# Side-chain edits in a minibinder against a DUF2314 domain

The target was a DUF2314 domain-containing protein from Verrucomicrobiales.

Target sequence: MKHSIFAAILLAGTTGLTLAEDKVKKHPEREDVAGIDSKDPEMIAAQKKARDTLMTFVRAIQRPEANKRYLLKVKITEGGETEHVWLEPVKWNDPGLLGRLAVEPVAIKKHKKGDIIAPLPDEVSDWVILSKDGAKQGGYTTDVVEKRETESAKEK

Starting minibinder: SIFEALFKLLEENIEAGLEFLEELEKQSPDEDAREYLKQFRARLSEKKDEKTAREFWYWFFLYAQ

A model of the two together, with the target as the first chain:
Amino acid sequence: MKHSIFAAILLAGTTGLTLAEDKVKKHPEREDVAGIDSKDPEMIAAQKKARDTLMTFVRAIQRPEANKRYLLKVKITEGGETEHVWLEPVKWNDPGLLGRLAVEPVAIKKHKKGDIIAPLPDEVSDWVILSKDGAKQGGYTTDVVEKRETESAKEK
Amino acid sequence: SIFEALFKLLEENIEAGLEFLEELEKQSPDEDAREYLKQFRARLSEKKDEKTAREFWYWFFLYAQ
Repeated sequence: MKHSIFAAILLAGTTGLTLAEDKVKKHPEREDVAGIDSKDPEMIAAQKKARDTLMTFVRAIQRPEANKRYLLKVKITEGGETEHVWLEPVKWNDPGLLGRLAVEPVAIKKHKKGDIIAPLPDEVSDWVILSKDGAKQGGYTTDVVEKRETESAKEK
Repeated sequence: SIFEALFKLLEENIEAGLEFLEELEKQSPDEDAREYLKQFRARLSEKKDEKTAREFWYWFFLYAQ
């Protein structure tokens, strides 16, 4: 009963969110469903803020907490196509970071959910730390997405 | 540290740095470290520029803070 394997699985897979693919429930780590223009000034500023504050995320993943989920959003490119995808950190130490793709890419065909990626810092477009109690750190591009969804709803 | 030496070598001579990266990958017992070094080496082989090497160093800098 006190088998920590089940606790670890529950924390990693919190609430069957992978099944949300057939529902409309939105998550901060799923920017690609919002369809925001890559030249959007608010999005560019949010990405810069995420890169400028990256040390906060890096420090946090060195001492991860079981009640928190850590995601890093990175830009990936294939033959002129560009997409921003969320990674779950697999390893953070010398010489750098490995992340596991948390979502299935839409435009990039060479990658699948679960792929291991070694991103460079200038490819980072956001980071987020989600606590089980609903608190959020980072998610600056997510804030832009949520703002635009609210603005879109008002137009109706 | 060995990564500081690697960074200096990459700045001075990317080709020598790539050889060092290959040797580090071969000798590393850690599967995740080998995967990281493999991907980094592939990036540097494709685009041999100082900026890519500097970005790699920036992770190490952030880690050290």

All structures and outcomes here were computed rather than measured, so every statement about binding is a prediction based on the score of a modeled interface.

## Y36H and Y63F

The binder edits Y36H and Y63F improved predicted binding, and both were carried forward. In helix 3, H36 kept most of the tyrosine's contacts around target P95 and L98. In helix 4, F63 left target D94 and gained V58, I61, G96 and L97 while staying against W92. Losing the hydroxyl may have let the ring settle into this largely nonpolar patch, although neither edit was tested alone.

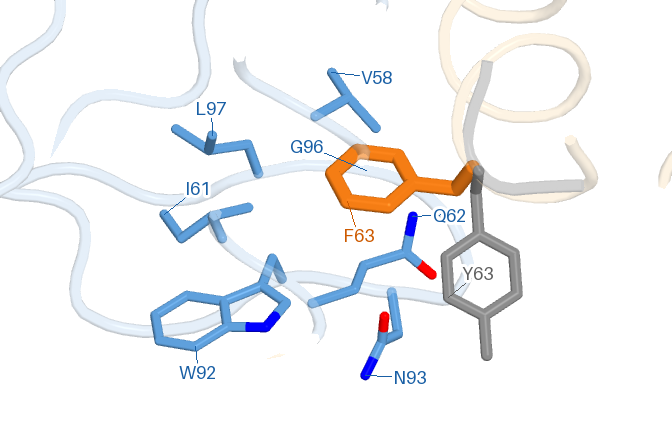
Y63F near target V58, I61, W92 and L97, with the old side chain in gray, the new one in orange and target residues in blue. Each close-up shows one of several predicted models, with close polar atoms joined by dashes; only those that persist from model to model count as bonds in the text.

## F3Y, R43E and L62K

With F3Y, R43E and L62K, the variant scored far below the best design so far. No reliable binding pose emerged. Binder R43 had formed a salt bridge with target E123, which a glutamate would be expected to repel. L62K put a charge where leucine had rested on target L54, M55 and V58. Either could have outweighed the hydroxyl added in helix 1.

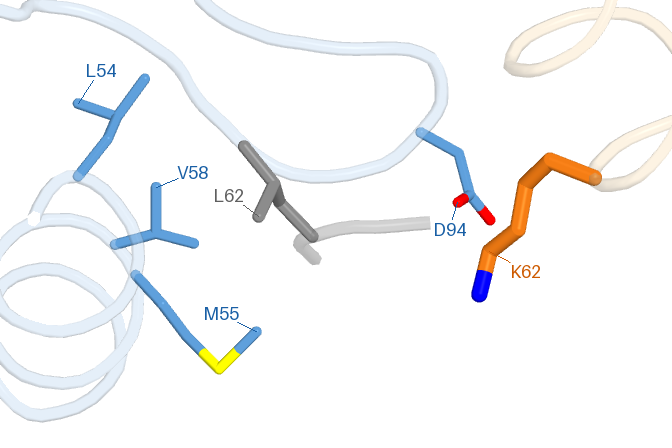
L62K laid onto the earlier design's pose, beside target L54, M55 and V58.

## E55D and F63L

The predicted effect of E55D and F63L was strongly negative. In helix 4, the shorter D55 lost the hydrogen bond to the backbone of target D122 but remained near its like charge. L63 still touched target W92 and G96 but no longer reached V58, I61 or L97, suggesting that leucine filled this site less well than a flat ring.

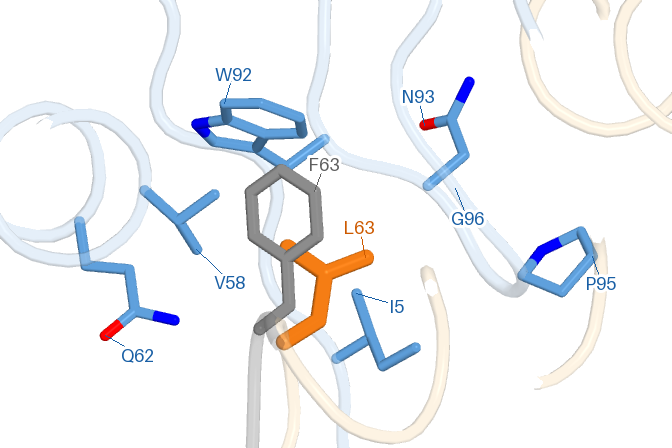
F63L with the old binder laid onto the new pose, near target V58, Q62, W92 and G96.

## E35D and F63W

The variant carrying E35D and F63W ranked far worse. The complex could not be modeled with confidence. Binder E35 had only grazed target L98 and I116, whereas F63 had been surrounded by target residues including V58, W92 and L97. An indole too large for that space was the likelier cause.

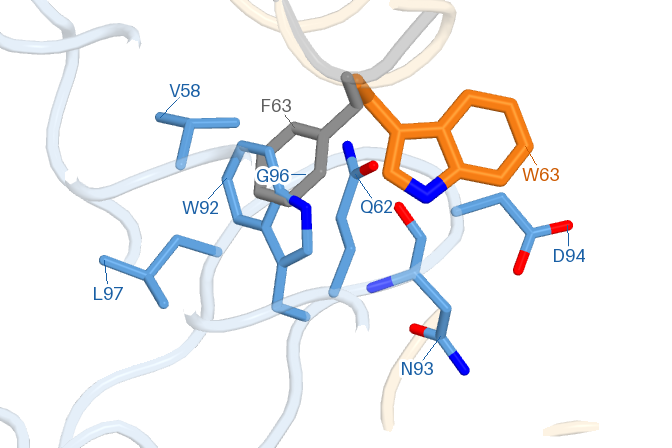
F63W with target V58, Q62, W92 and L97.

## E55K and F56W

Predicted binding was reduced by E55K and F56W. The new contacts looked favorable: K55 formed a salt bridge with target D122, and the neighboring W56 hydrogen-bonded to the backbone of target P95 and reached L120. However, the binder lost both its K51 salt bridge to D122 and the backbone hydrogen bond made by E55. The lysine may simply have displaced an existing charge partner.

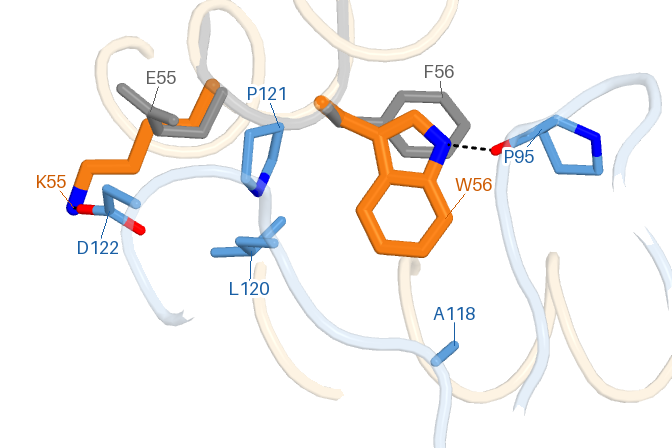
E55K and F56W near target P95, L120 and D122.

## E55Q and W59N

E55Q with W59N was far inferior by the score. From helix 4, W59 had spanned target L54, G96, L97 and P119 to P121, and had hydrogen-bonded to the P119 backbone. The small, polar N59 touched only P121, and binder L62 also lost contact with target L54 and V58. Q55 hydrogen-bonded to target D122, so removal of the large hydrophobic anchor was the more plausible cause.

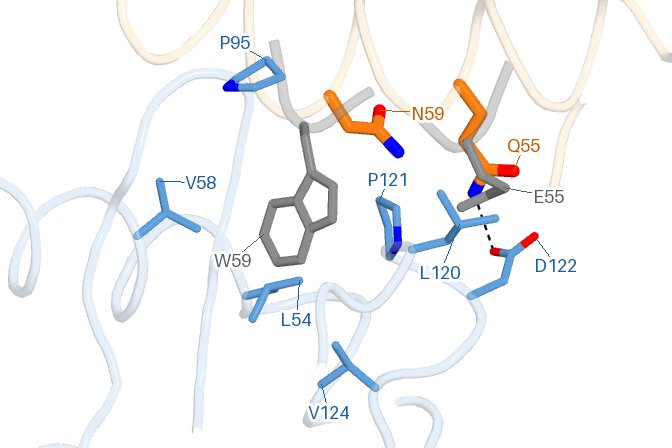
W59N and E55Q with target L54, V58, L120, P121 and D122.

## Q39W and R43Y

Introducing Q39W and R43Y greatly reduced predicted binding. No dependable pose was found. In helix 3, Q39 had hydrogen-bonded to the backbone of target I116 and A118, while R43 had bonded to the A118 backbone and paired with E123. Bulky aromatics probably could not reproduce these polar interactions.

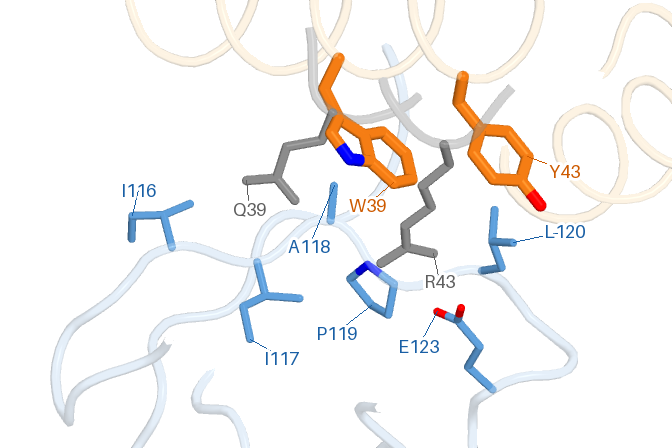
Q39W and R43Y beside target I116, A118, L120 and E123.

## D32L and H36F

D32L and H36F left predicted binding essentially unchanged and were not kept. At the start of helix 3, L32 still lay against target K91 and L98 but could not form aspartate's salt bridge with K91. F36 touched the same target residues as histidine. Added nonpolar surface may have offset the lost charge pair.

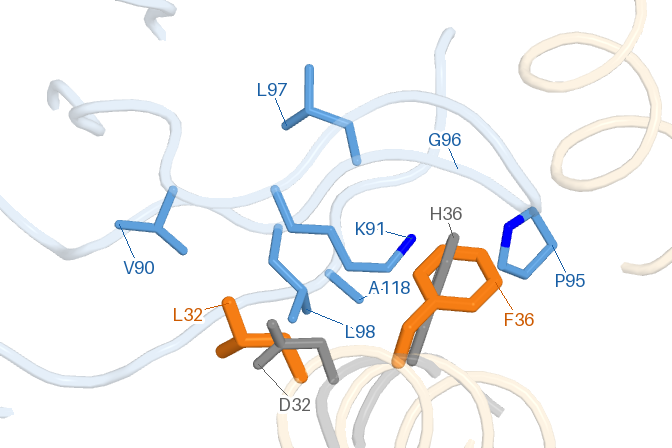
H36F and D32L near target K91, P95, L98 and A118.

## H36A, Q39F and F63H

The combination of H36A, Q39F and F63H ranked far worse than the best design so far. Its pose was too uncertain to assign contacts. Alanine offered little to cover target P95 and L98, F39 could not hydrogen-bond to the target backbone, and H63 brought a polar ring to the patch around target V58 and L97. Their contributions could not be separated.

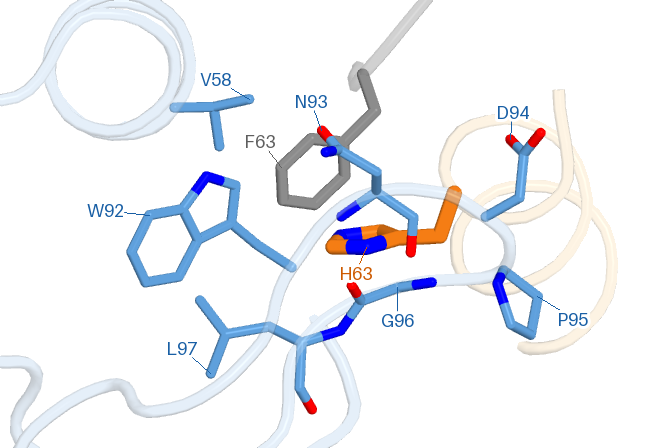
F63H laid onto the earlier design's pose, near target V58, W92 and L97.

## A33D, E55Q and F60Y

The predicted effect of A33D, E55Q and F60Y was positive, and all three were carried forward. Q55 kept the hydrogen bond to the backbone of target D122, shed the like charge and gained contact with P121. Y60, in helix 4, lay against target D94 and P95, which phenylalanine had only brushed. In helix 3, D33 lightly touched target K91 and N93.

These changes may together have outweighed the loss of the binder's K51 salt bridge and R43 backbone hydrogen bond. The result also pointed to W59N as the main liability in the earlier E55Q variant.

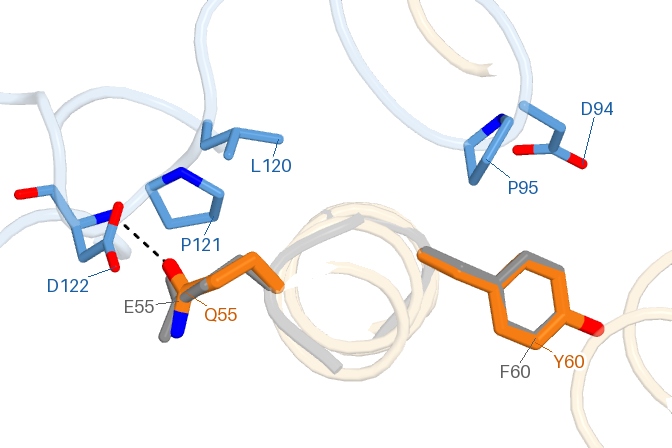
E55Q and F60Y with target D94, P95, P121 and D122.

## D32E, L62V and Q65I

After D32E, L62V and Q65I, the design scored far below the best design so far. E32 kept its charge but not the salt bridge with target K91. Near the binder's C-terminus, the shorter V62 lost target L54, and I65 lost glutamine's contact with target M55. Binder W59 also lost several contacts, suggesting that the disturbance spread along helix 4.

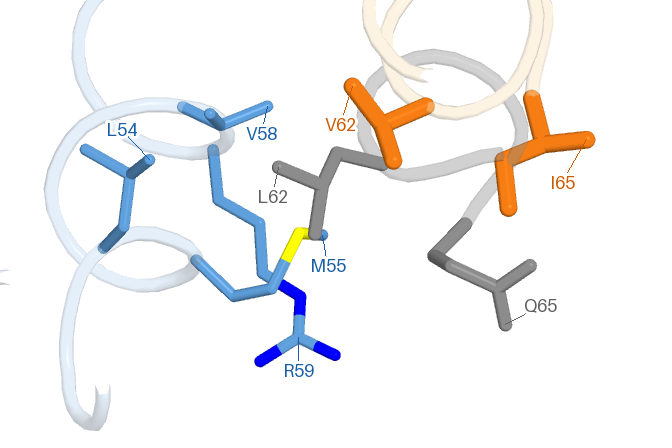
L62V and Q65I beside target L54, M55, V58 and R59.

## F3Y, Q39L and T52V

F3Y, Q39L and T52V together were inferior by the score. Y3 retained contact with target D94 and P95, and V52, in helix 4, rested more firmly on target L120. L39 touched only target I116, without glutamine's backbone hydrogen bonds, which was a plausible cost. Binder D30 and D32 also lost interactions with target K91.

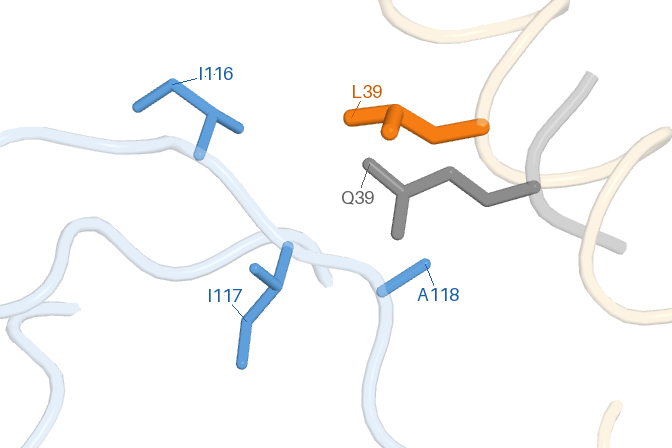
Q39L beside target I116, I117 and A118.

## D33A and L62S

Predicted binding fell sharply with D33A and L62S. Binder position 33 made only glancing contact with either side chain. S62 kept target M55 but lost L54 and V58. As with lysine and valine here, the result suggested that this hydrophobic stretch of target helix favored a nonpolar side chain with leucine's reach.

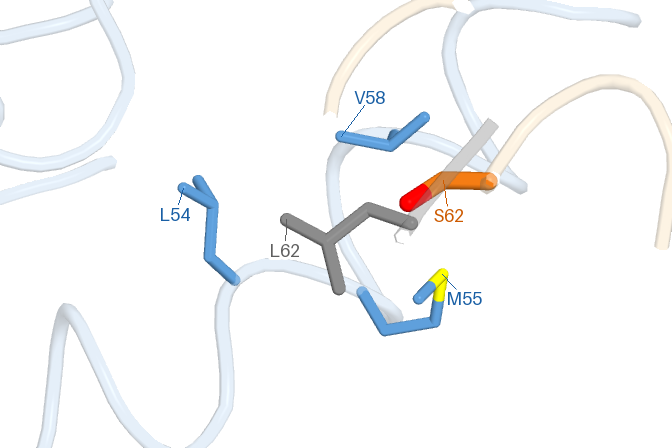
L62S with target L54, M55 and V58.

## F3Y, D32L and H36I

With F3Y, D32L and H36I, the variant scored above the best design so far, and all three edits were carried forward. I36 gave up target N93 but added L97 and A118 to its contacts with P95, G96 and L98. Binder D33 and L37 gained contact with P95, and R43 recovered its hydrogen bond to the A118 backbone.

Y3 touched the same target residues as before, while L32 gave up the salt bridge to target K91. A close aliphatic fit at position 36 was a plausible source of the gain, though it was not isolated.

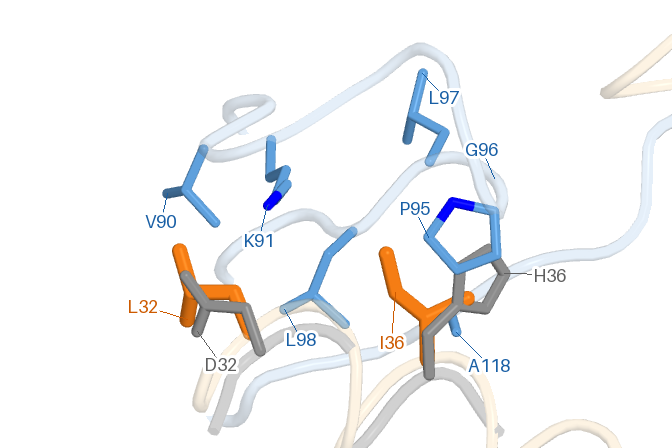
H36I and D32L near target K91, P95, L97, L98 and A118.

## A16E and K38R

A16E and K38R had no appreciable predicted effect and were not retained. Neither binder position, in helices 2 and 3 respectively, made steady contact with the target before or after the edits.

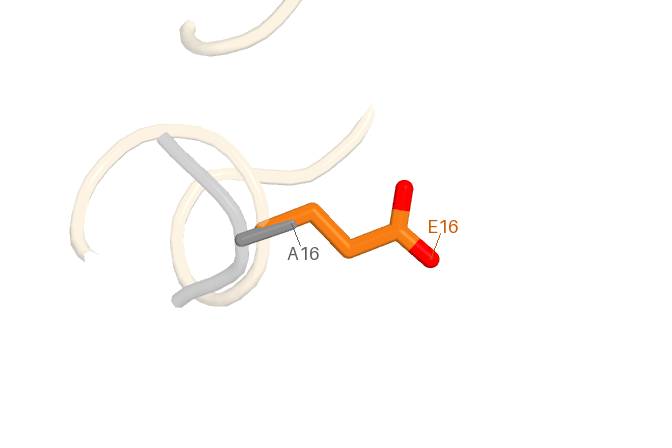
A16E, with no target residue close enough to be drawn.

## T52V and Y58L

The variant with T52V and Y58L ranked about level with the best design so far, which stayed in place. In helix 4, V52 only skimmed target L120, as threonine had, and L58 took over tyrosine's contact with target P121. That contact apparently did not require an aromatic ring.

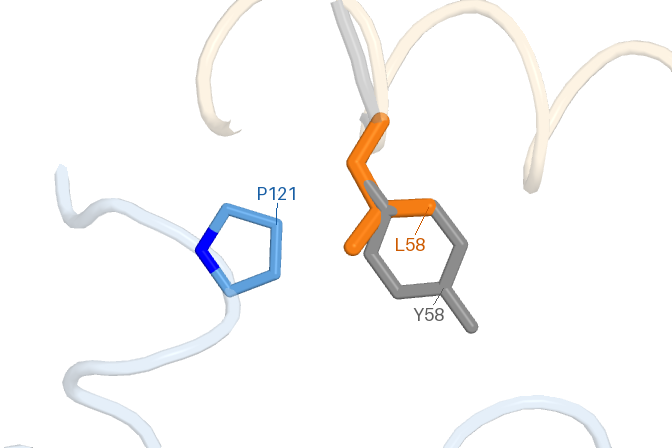
Y58L beside target P121.

## K26E, I36H and Q39L

K26E, I36H and Q39L had a negative predicted effect. Binder position 26, in helix 2, stayed clear of the target. H36 made new hydrogen bonds to target K91 and the backbone of D94 and P95 but lost A118, while L39 again lacked glutamine's bonds to the backbone of target I116 and A118. The new polar contacts apparently did not compensate.

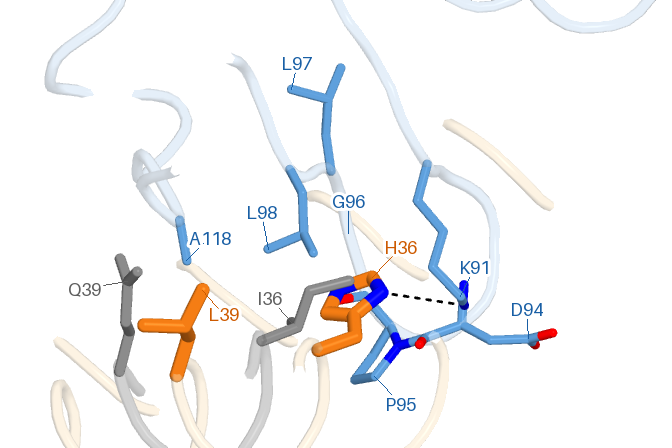
I36H and Q39L with target K91, D94, P95, L98 and A118.

## E35I and I36H

The pair E35I and I36H ranked worse. I35 touched target I116 instead of L98. H36 contacted the same target residues as isoleucine, so its contacts alone did not explain the decline. However, binder D33 and L37 lost target P95, and R43 lost its backbone hydrogen bond, hinting that helix 3 sat less well with histidine.

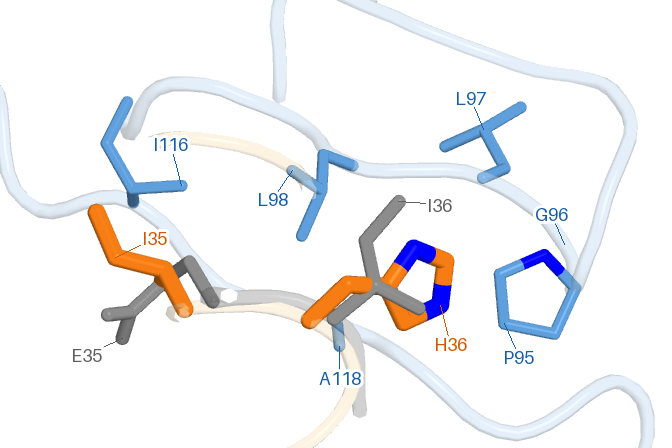
I36H and E35I near target P95, L98, I116 and A118.

## The final design and what the target favors

The best design overall came from the F3Y, D32L and H36I variant. It scored far above the start, with a confidently modeled interface, and carried F3Y, D32L, A33D, Y36I, E55Q, F60Y and Y63F.

Final sequence: SIYEALFKLLEENIEAGLEFLEELEKQSPDELDREILKQFRARLSEKKDEKTARQFWYWYFLFAQ

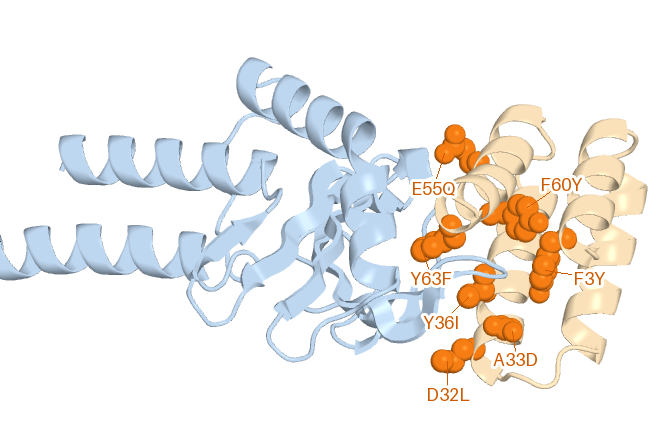
The whole final complex, with the target in pale blue, the binder in pale orange and side chains that differ from the start as orange spheres.

Because edits came in groups, preferences at single positions remain inferences. The predictions favor a hydrophobic core on binder helix 4: tryptophan at 59 between target L54, L97 and P119 to P121, leucine at 62 against L54, M55 and V58, and phenylalanine at 63 against V58, W92 and L97. On helix 3, they favor isoleucine at 36 over target P95 to L98.

Around this core, they favor glutamine at 39 to hydrogen-bond to the backbone of target I116 and A118, arginine at 43 to pair with E123, and neutral glutamine at 55 beside D122. In the final model, binder D30 and D33 paired with target K91, and K51 with D122. Binder positions 16, 38, 52 and 58 tolerated the edits tried.

The predictions argue against smaller or more polar side chains at 59 and 62, against leucine, histidine or tryptophan at 63, and against trading the polar contacts at 39 and 43 for hydrophobic bulk or a reversed charge.